# Shaping an antibody against a translation elongation factor-like protein

Our target was a translation elongation factor-like protein: MEREKIGEVFHYFSKIGVAAIRLTDGDLKVGDTIQVQGPTTDVTQAVDSMQIEQAAVASATKGQSVGLKVKEKVRERDLVYKVLA

We started from this antibody Fv, with VH and VL each numbered sequentially: VH: QVQLQESGPGLVKPSETLSLTCTVSGGLDNLVRLSWIRQPPGKGLEWIGYISPSGRTNYNPSLKSRVTISVDTAKNQFSLNLNSVTAADTAVYYCARSFSFSFFDDDSEGIFNVWGQGTPVTVSS VL: DIVMTQSPLSLPVTPGEPASMSCRSSQSLVSSKGIDSLDWYLQKPGQSPQLLIYLADVRASGVSDRFSGSGSGTNFTLKISRVEAEDVGVYYCMQGFQSPPTFGPGTKVDIK

Modelled complex:
């Protein structure tokens, strides 16, 4: 599976299943597939929506942070990859 | 790791403007709000207001007519100006960080997970 | 504004024993998603407040599992399963449901 590191998990809100992801290395768009990976984490999923502050956004660039729903628990400092076609 | 540090004068004369700065080490983040919170001597905590990354502010109605909060992104700083101070404004002033939470379908505030050390301010002649 | 009250205002404790304190809001803090916007903070002597619990029952990162939060709506409880000397300080609840966020008056915890 070809992939590009784009960032890391900044925080996880367990009650609503939302990860806050800091884009330290690359960009992200709605419709991309991501893999979140760490010592206890390995989840691959589509990005169906993303939020910044109180608004949905279609894309985010390196240096920004986004909130998005994840289908499994993730942990702070887990690495986030964009899966390449 | 994010750290917050308040700075400013410890003594302000009545009727003048209290001006404080909070420096954010580790840089500003577009998912967080930056708040000022104060604590009068021997008393509880009072939220003053926040500034969001986009520059949107919200102020406690009890202070709204006298408060301005601003951000200088080039310096990783945000500031509080409180006009026309009286002895009632004597307090320790904290800056604090929270997440901006449209995730909860509410425009809620809270989860102040990083605080500065606080800076005491006395209003006296 | 939502008024927060806390009881007791003073709570003498014995190390090794459990402790419990309560917080009440003047109106419900629960969202349409069933989540209560209620935080607990500890301010140790001479220190800034620190977050212990958020969303009524979620422990903040690095906070001992001796601390637990519970409750919903207008009534909330913070429990310490075994008190330690380092737990001394003032415990504040805060509602973040409606602006302005407002704090309770605090429960001062001291060793007997």
């Amino acid at each position: 599976m070809e992939r590009e590191k784009i960032g890391e998990v900044f925080h996880y809100f367990s009650k609503i299943g939302v990860a806050a992801i800091r884009l330290t290395d690359g960009d992200l768009k709605v419709g991309d597939t991501i893999q979140v990976q760490g010592p206890t984490t390995d989840v691959t999923q589509a990005v169906d929506s993303m939020q910044i502050e109180q608004a949905a956004v279609a894309s985010a660039t390196k240096g920004q942070s986004v909130g998005l729903k994840v289908k499994e628990k993730v942990r702070e400092r887990d690495l986030v990859y964009k899966v390449l076609a | 790791q994010v750290q917050l540090q308040e700075s400013g004068p410890g003594l302000v004369k009545p009727s003048e403007t209290l001006s404080l700065t909070c420096t954010v080490s580790g840089g500003l983040d577009n998912l967080v709000r930056l708040s000022w919170i104060r604590q009068p001597p021997g008393k509880g905590l009072e939220w003053i207001g926040y500034i969001s990354p986009s520059g949107r502010t919200n102020y406690n109605p009890s202070l709204k007519s006298r408060v301005t909060i601003s951000v200088d992104t080039a310096k990783n700083q945000f500031s509080l100006n409180l006009n026309s101070v009286t002895a009632a404004d004597t307090a320790v002033y904290y800056c604090a960080r929270s997440f901006s939470f449209s995730f909860f379908d509410d425009d809620s505030e809270g989860i102040f997970n990083v605080w500065g050390q606080g800076t005491p301010v006395t209003v006296s002649s | 504004d939502i008024v927060m009250t806390q009881s007791p205002l003073s709570l003498p404790v014995t190390p090794g024993e459990p402790a419990s304190m309560s917080c009440r809001s003047s109106q419900s803090l629960v969202s349409s998603k069933g989540i209560d916007s209620l935080d607990w903070y500890l301010q140790k002597p001479g220190q800034s407040p620190q977050l212990l619990i958020y969303l009524a029952d979620v422990r903040a990162s690095g906070v001992s599992d001796r601390f637990s939060g519970s409750g919903s709506g207008t009534n909330f409880t913070l429990k310490i399963s075994r008190v330690e000397a380092e737990d001394v300080g003032v415990y504040y609840c805060m509602q973040g449901f409606q602006s302005p966020p407002t704090f309770g008056p605090g429960t001062k915890v001291d060793i007997k």

Nobody measured binding here; every structure and outcome was a computed prediction.

## Trial 1

We began with VH L31F, VH V32K and VL G34S. VH Leu31 sat among the target's Ala20, Ile52, Ser65 and Val66, VH Val32 leaned on target Phe10, and VL Gly34 had no lasting contact.

Introduced together, these replacements were a large setback for predicted binding. The model could no longer place the antibody reliably. Perhaps phenylalanine crowded the leucine's niche, though either companion could have contributed.

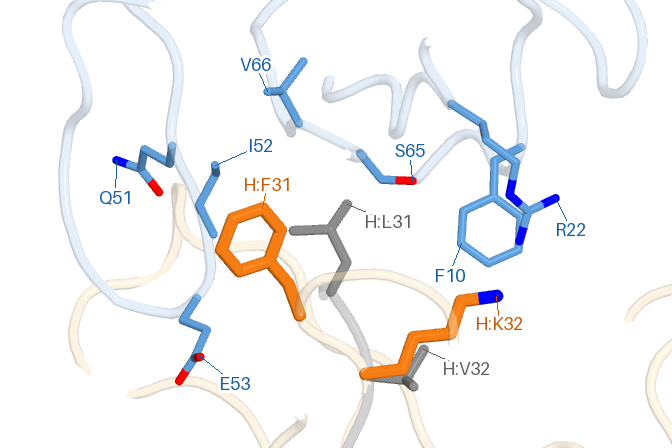
VH L31F and V32K laid onto the earlier pose near target Phe10, Ile52 and Val66, with old side chains gray, new ones orange and target residues blue. Here and below, any dashes link polar atoms that lie close in one sampled model; the description keeps to bonds found in a majority of the models.

## Trial 2

Next came VH F101L, D105E and E109V, all in CDR-H3. Only VH Phe101 had a steady partner, target Phe13.

The prediction was that this set may make the binder more potent, and it became the current lead. VH Leu101 still met Phe13, while the other two stayed uninvolved. VH Phe103 reached target Lys69, and VH Asp107 lost its hydrogen bond to target Gln54. The loop may have settled more comfortably, but we could credit no single replacement.

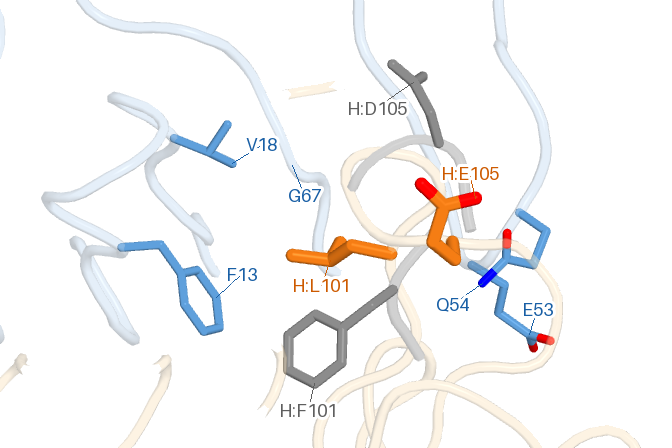
VH F101L and D105E with target Phe13, Val18 and Gln54.

## Trial 3

Here we had VH N30G, L31Q and F103W. VH Asn30 hydrogen-bonded to the backbone of target Ser65, VH Leu31 filled its largely nonpolar niche, and VH Phe103 touched the target's Val18, Gln51 and Lys69.

Carrying these, the binder was predicted to bind far worse than the current lead. No dependable pose emerged. Burying glutamine's polar amide was one plausible cost, and accommodating tryptophan another.

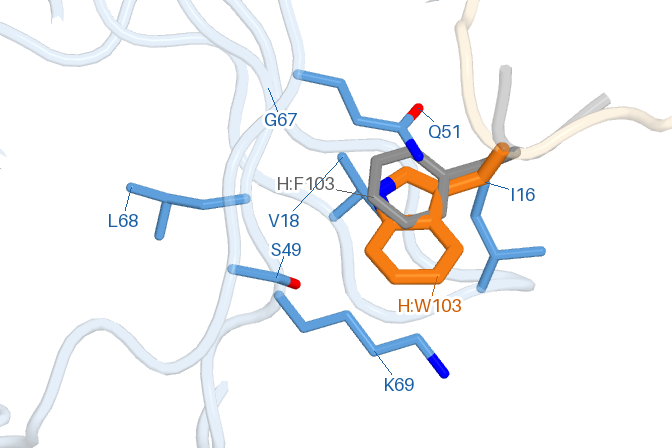
VH F103W with target Val18, Gln51 and Lys69.

## Trial 4

This trial combined VH N30T, S54R and L101A. On the target, the original residues bonded to Ser65, bonded to Glu53 and rested against Phe13, respectively.

Per the model, the combination probably lowered affinity sharply. VH Thr30 kept the backbone hydrogen bond, but VH Arg54 only grazed Glu53 despite its opposite charge, and VH Ala101 no longer reached Phe13. Giving up both a short polar link and hydrophobic packing likely mattered.

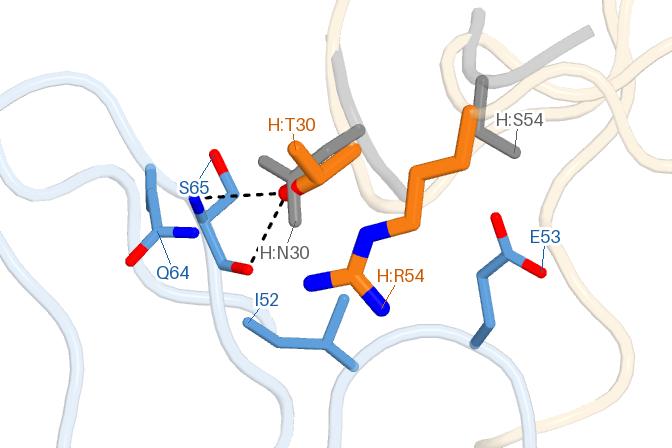
VH N30T and S54R with target Glu53, Gln64 and Ser65.

## Trial 5

Then came VH D29N, VH F99I and VL V58P. VH Asp29 formed a salt bridge with target Arg22, bonded to Ser65 and touched Phe10. VH Phe99 lay against the target's Phe10, His11 and Phe13, and VL Val58 against its Lys15.

Bearing these replacements, the binder was expected to bind less strongly. The isoleucine and proline kept their predecessors' partners, but VH Asn29 lost the salt bridge and hydrogen bond, which suggested that the missing charge was costly.

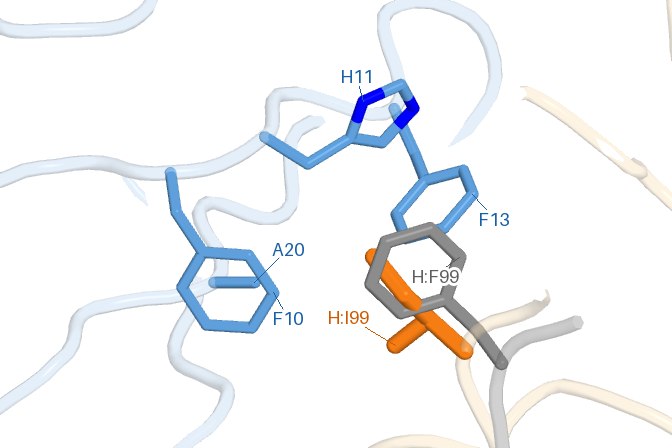
VH F99I with target Phe10, His11 and Phe13.

## Trial 6

We moved to VH V32Y, S52T and F103D. VH Val32 touched target Phe10, VH Ser52 just brushed target Glu53, and VH Phe103 met the target's Val18, Gln51 and Lys69.

In this binder, the trio was an improvement in predicted binding, and it became the current lead. VH Thr52 hydrogen-bonded to Glu53 and packed against it, VH Asp103 met target Ile16, and VH Tyr32 only skimmed the surface. VH Arg33 also bonded to target Gln54. The new polar contacts may have outweighed the lost aromatic packing.

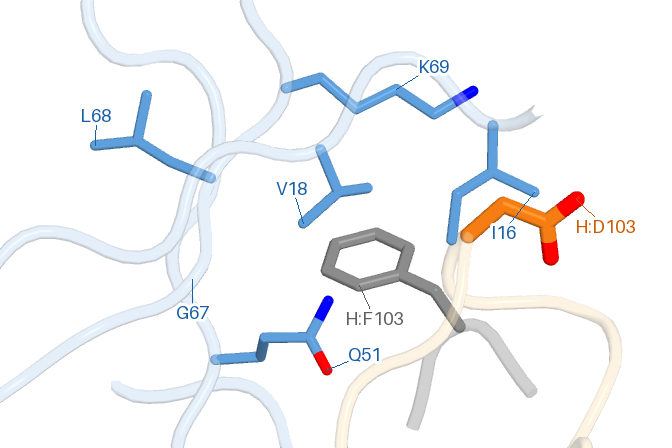
VH F103D with target Ile16, Val18 and Lys69.

## Trial 7

The next replacements were VH L34W, VL V30L and VL V58T. Of the old residues, only VL Val58 consistently touched the target, at Lys15.

The model suggested they may leave the binder less potent than the current lead. VL Thr58 hardly reached Lys15. Elsewhere, VH Leu31 slipped off target Ile52 and Ser65, and VH Phe99 off target Phe10. The bulky tryptophan may have disturbed these loops indirectly.

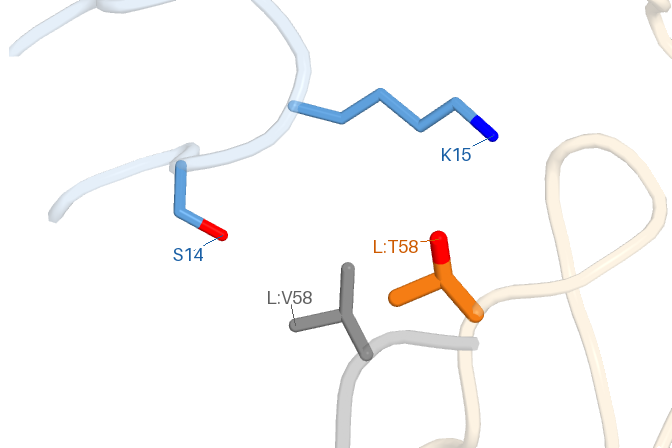
VL V58T with target Ser14 and Lys15.

## Trial 8

Now we had VH L101R, VH I111L and VL L55M. VH Leu101 contacted the target's Phe13, Gln51 and Gln54, VH Ile111 also touched Phe13, and VL Leu55 held target Lys15 through packing and a backbone hydrogen bond.

With these aboard, the modelled binder bound far worse than the current lead. Its placement was too uncertain to read contacts from. A charged arginine in the hydrophobic cluster around Phe13 was a reasonable suspect.

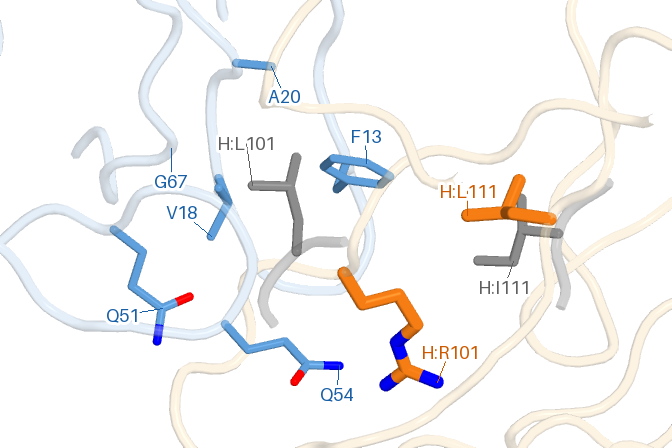
VH L101R and I111L with target Phe13, Val18 and Gln51.

## Trial 9

VH D29N, VH R56S and VL D57S each changed a residue in a salt bridge, with the target's Arg22, Glu53 and Lys15 respectively.

According to the model, they probably reduced affinity. VH Asn29 still bonded to target Ser65 and VL Ser57 hydrogen-bonded to Lys15, while VH Ser56 lost touch. Neutral hydrogen bonds apparently did not make up for the charge pairs, although those pairs need not have mattered equally.

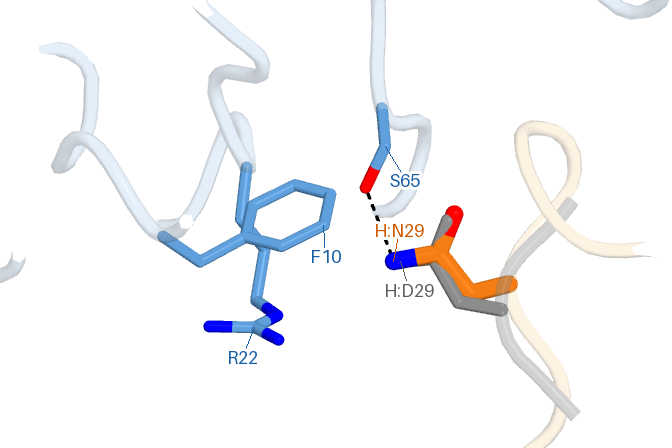
VH D29N with target Phe10, Arg22 and Ser65.

## Trial 10

This set was VH N30H, L31E and D103W. VH Asn30 bonded to target Ser65, VH Leu31 occupied its niche, now including target Phe10, and VH Asp103 touched target Ile16.

Bearing them, the binder was predicted to bind much less strongly. The model found no convincing arrangement. Burying a carboxylate among nonpolar side chains is expensive, so I would suspect the glutamate first.

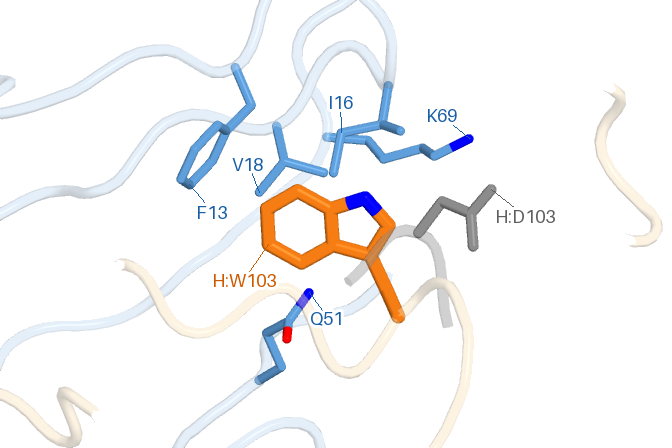
VH D103W laid onto the earlier pose near target Ile16, Val18 and Lys69.

## Trial 11

We came to VH Y32V, VH S54V and VL L55E. VH Tyr32 skimmed target Phe10 and Arg22, VH Ser54 bonded to target Glu53, and VL Leu55 lay along target Lys15.

Together they were a major setback for computed binding, and left no trustworthy pose. Valine had already served at VH position 32, so the likelier causes were losing the serine's hydroxyl or the leucine's packing on the lysine.

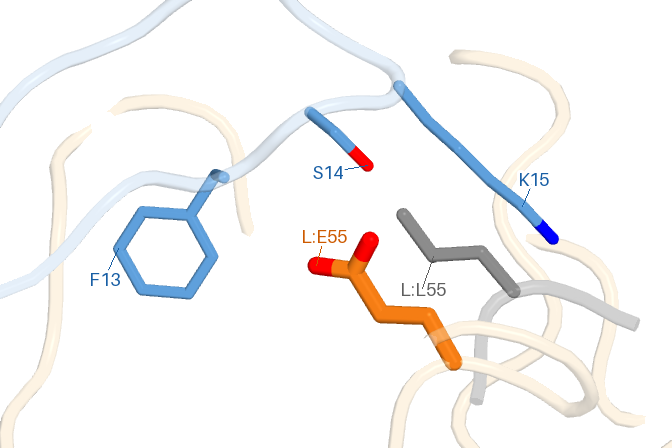
VL L55E with target Phe13, Ser14 and Lys15.

## Trial 12

Next were VH D29N, R56K and S102E. VH Asp29 and Arg56 paired with target Arg22 and Glu53, while VH Ser102 touched target Gln54 and made a backbone hydrogen bond to target Gln51.

Relative to the current lead, this binder was predicted to be less potent. Both salt bridges disappeared, although VH Glu102 added packing on Gln51 and VH Asp103 paired with target Lys69. Every set containing VH D29N had lost ground, which pointed toward the Arg22 bridge.

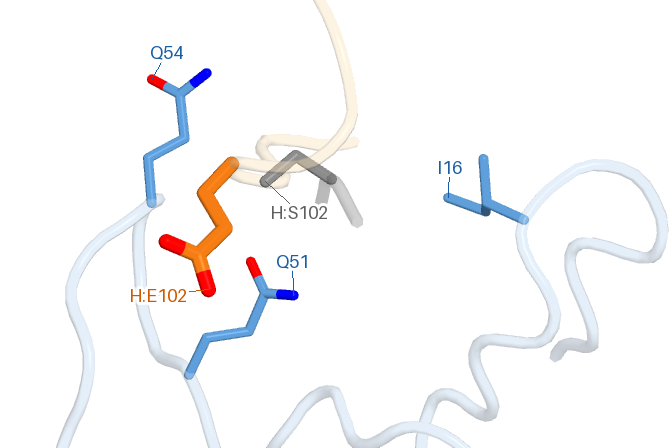
VH S102E with target Ile16, Gln51 and Gln54.

## Trial 13

Here the replacements were VH R56T, VL V58T and VL G96S. VH Arg56 paired with target Glu53, VL Val58 touched target Lys15, and VL Gly96 had no regular partner.

Carrying them, the binder was predicted to bind better, and it became the current lead. The threonines made only glancing contact and the serine none that lasted, so their own contacts did not explain the gain. It may have been indirect: VH Val109 now met target Phe13 and Ile16, and VL Tyr54 met Phe13. The VH Arg56 salt bridge seemed dispensable.

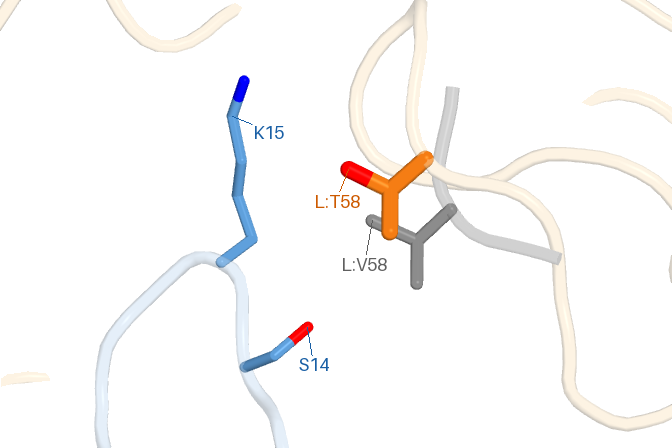
VL V58T with target Ser14 and Lys15.

## Trial 14

Then we had VH L31M, Y32M and F104H. VH Leu31 touched the target's Phe10, Ala20, Ser65 and Val66, and VH Tyr32 remained marginal. VH Phe104 by now lay against the target's Ser49, Met50, Gln51, Leu68 and Lys69.

Per the model, affinity probably fell a long way. VH Met31 kept the leucine's partners, but neither VH Met32 nor VH His104 held on to the target. The smaller, more polar histidine plausibly could not replace the phenyl ring's broad packing.

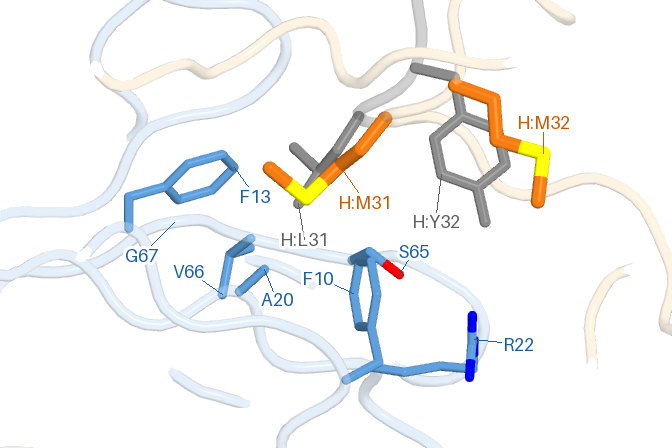
VH L31M and Y32M with target Phe10, Ala20 and Val66.

## Trial 15

This trial brought VH L31S, S54D and L101A. VH Leu31 sat in its niche, VH Ser54 bonded to target Glu53, and VH Leu101 covered the target's Phe13, Val18 and Gln51.

With these replacements, the binder was expected to bind far less strongly, and its position became uncertain. Shortening both leucines probably removed hydrophobic contact, while aspartate may have repelled Glu53.

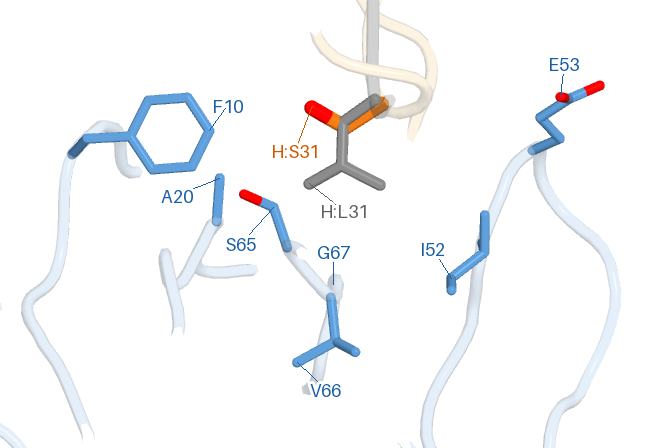
VH L31S laid onto the earlier pose near target Phe10, Ala20 and Val66.

## Trial 16

We turned to VH N30H, F99E and S100T. VH Asn30 bonded to target Ser65, and VH Phe99 met the rings of target Phe10, His11 and Phe13. VH Ser100 touched target Glu53 and shared a backbone hydrogen bond with target Gln54.

Introduced into the current lead, they were a severe setback for predicted binding. No reliable complex formed, possibly because glutamate put a charge where aromatic rings had packed together.

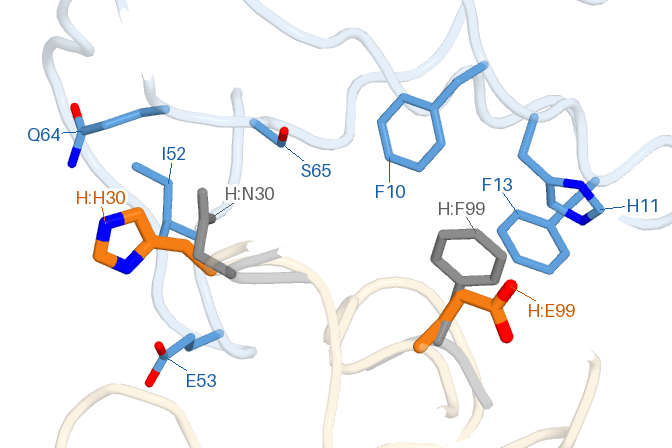
VH F99E and N30H with target Phe10, His11, Phe13 and Ser65.

## Trial 17

Here VH F99E came with VH D103G and VL Y54F. VH Phe99 lay on the same rings, VH Asp103 touched target Ile16, and the framework residue VL Tyr54 touched target Phe13.

The model indicated that these may render the binder much less potent than the current lead. Again it settled on no clear pose. The shared glutamate became a stronger suspect, though it was never tried alone.

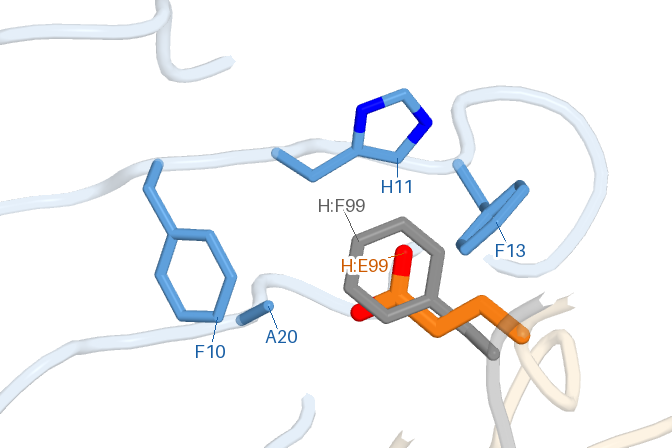
VH F99E laid onto the earlier pose near target Phe10, His11 and Phe13.

## What the predictions favored

The best design came from trial 13 and was predicted to bind far better than the start. It carried VH V32Y, S52T, R56T, F101L, F103D, D105E and E109V, plus VL V58T and G96S.

Its sequence was: VH: QVQLQESGPGLVKPSETLSLTCTVSGGLDNLYRLSWIRQPPGKGLEWIGYITPSGTTNYNPSLKSRVTISVDTAKNQFSLNLNSVTAADTAVYYCARSFSLSDFEDDSVGIFNVWGQGTPVTVSS VL: DIVMTQSPLSLPVTPGEPASMSCRSSQSLVSSKGIDSLDWYLQKPGQSPQLLIYLADTRASGVSDRFSGSGSGTNFTLKISRVEAEDVGVYYCMQSFQSPPTFGPGTKVDIK

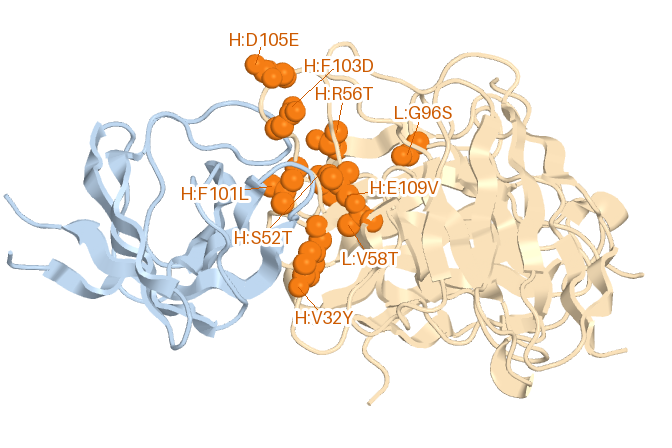
The final complex, with the target pale blue, the binder pale orange and side chains that differ from the start as orange spheres.

So what did this target want? Replacements always came in groups, so the answers were inferences. The predictions favored a hydrophobic center, with VH Leu31 against target Ala20 and Val66, and VH Phe99 on target Phe10, His11 and Phe13. VH Leu101, Val109 and Ile111 gathered around that same Phe13, while VH Phe104 covered the patch around target Met50 and Leu68.

Around that center, they favored well-matched polar groups: acidic VH Asp29 facing target Arg22, the small hydroxyls of VH Thr52 and Ser54 facing target Glu53, and, less certainly, VH Asn30 on target Ser65 and VL Asp57 facing target Lys15. Neither an arginine at VH 56 nor an aromatic ring at VH 103 appeared necessary.

They disfavored sets that neutralized VH Asp29, replaced VH Leu31, Ser54 or Phe104, shortened VH Leu101, or put a charge at VH 99, VH 101 or VL 55.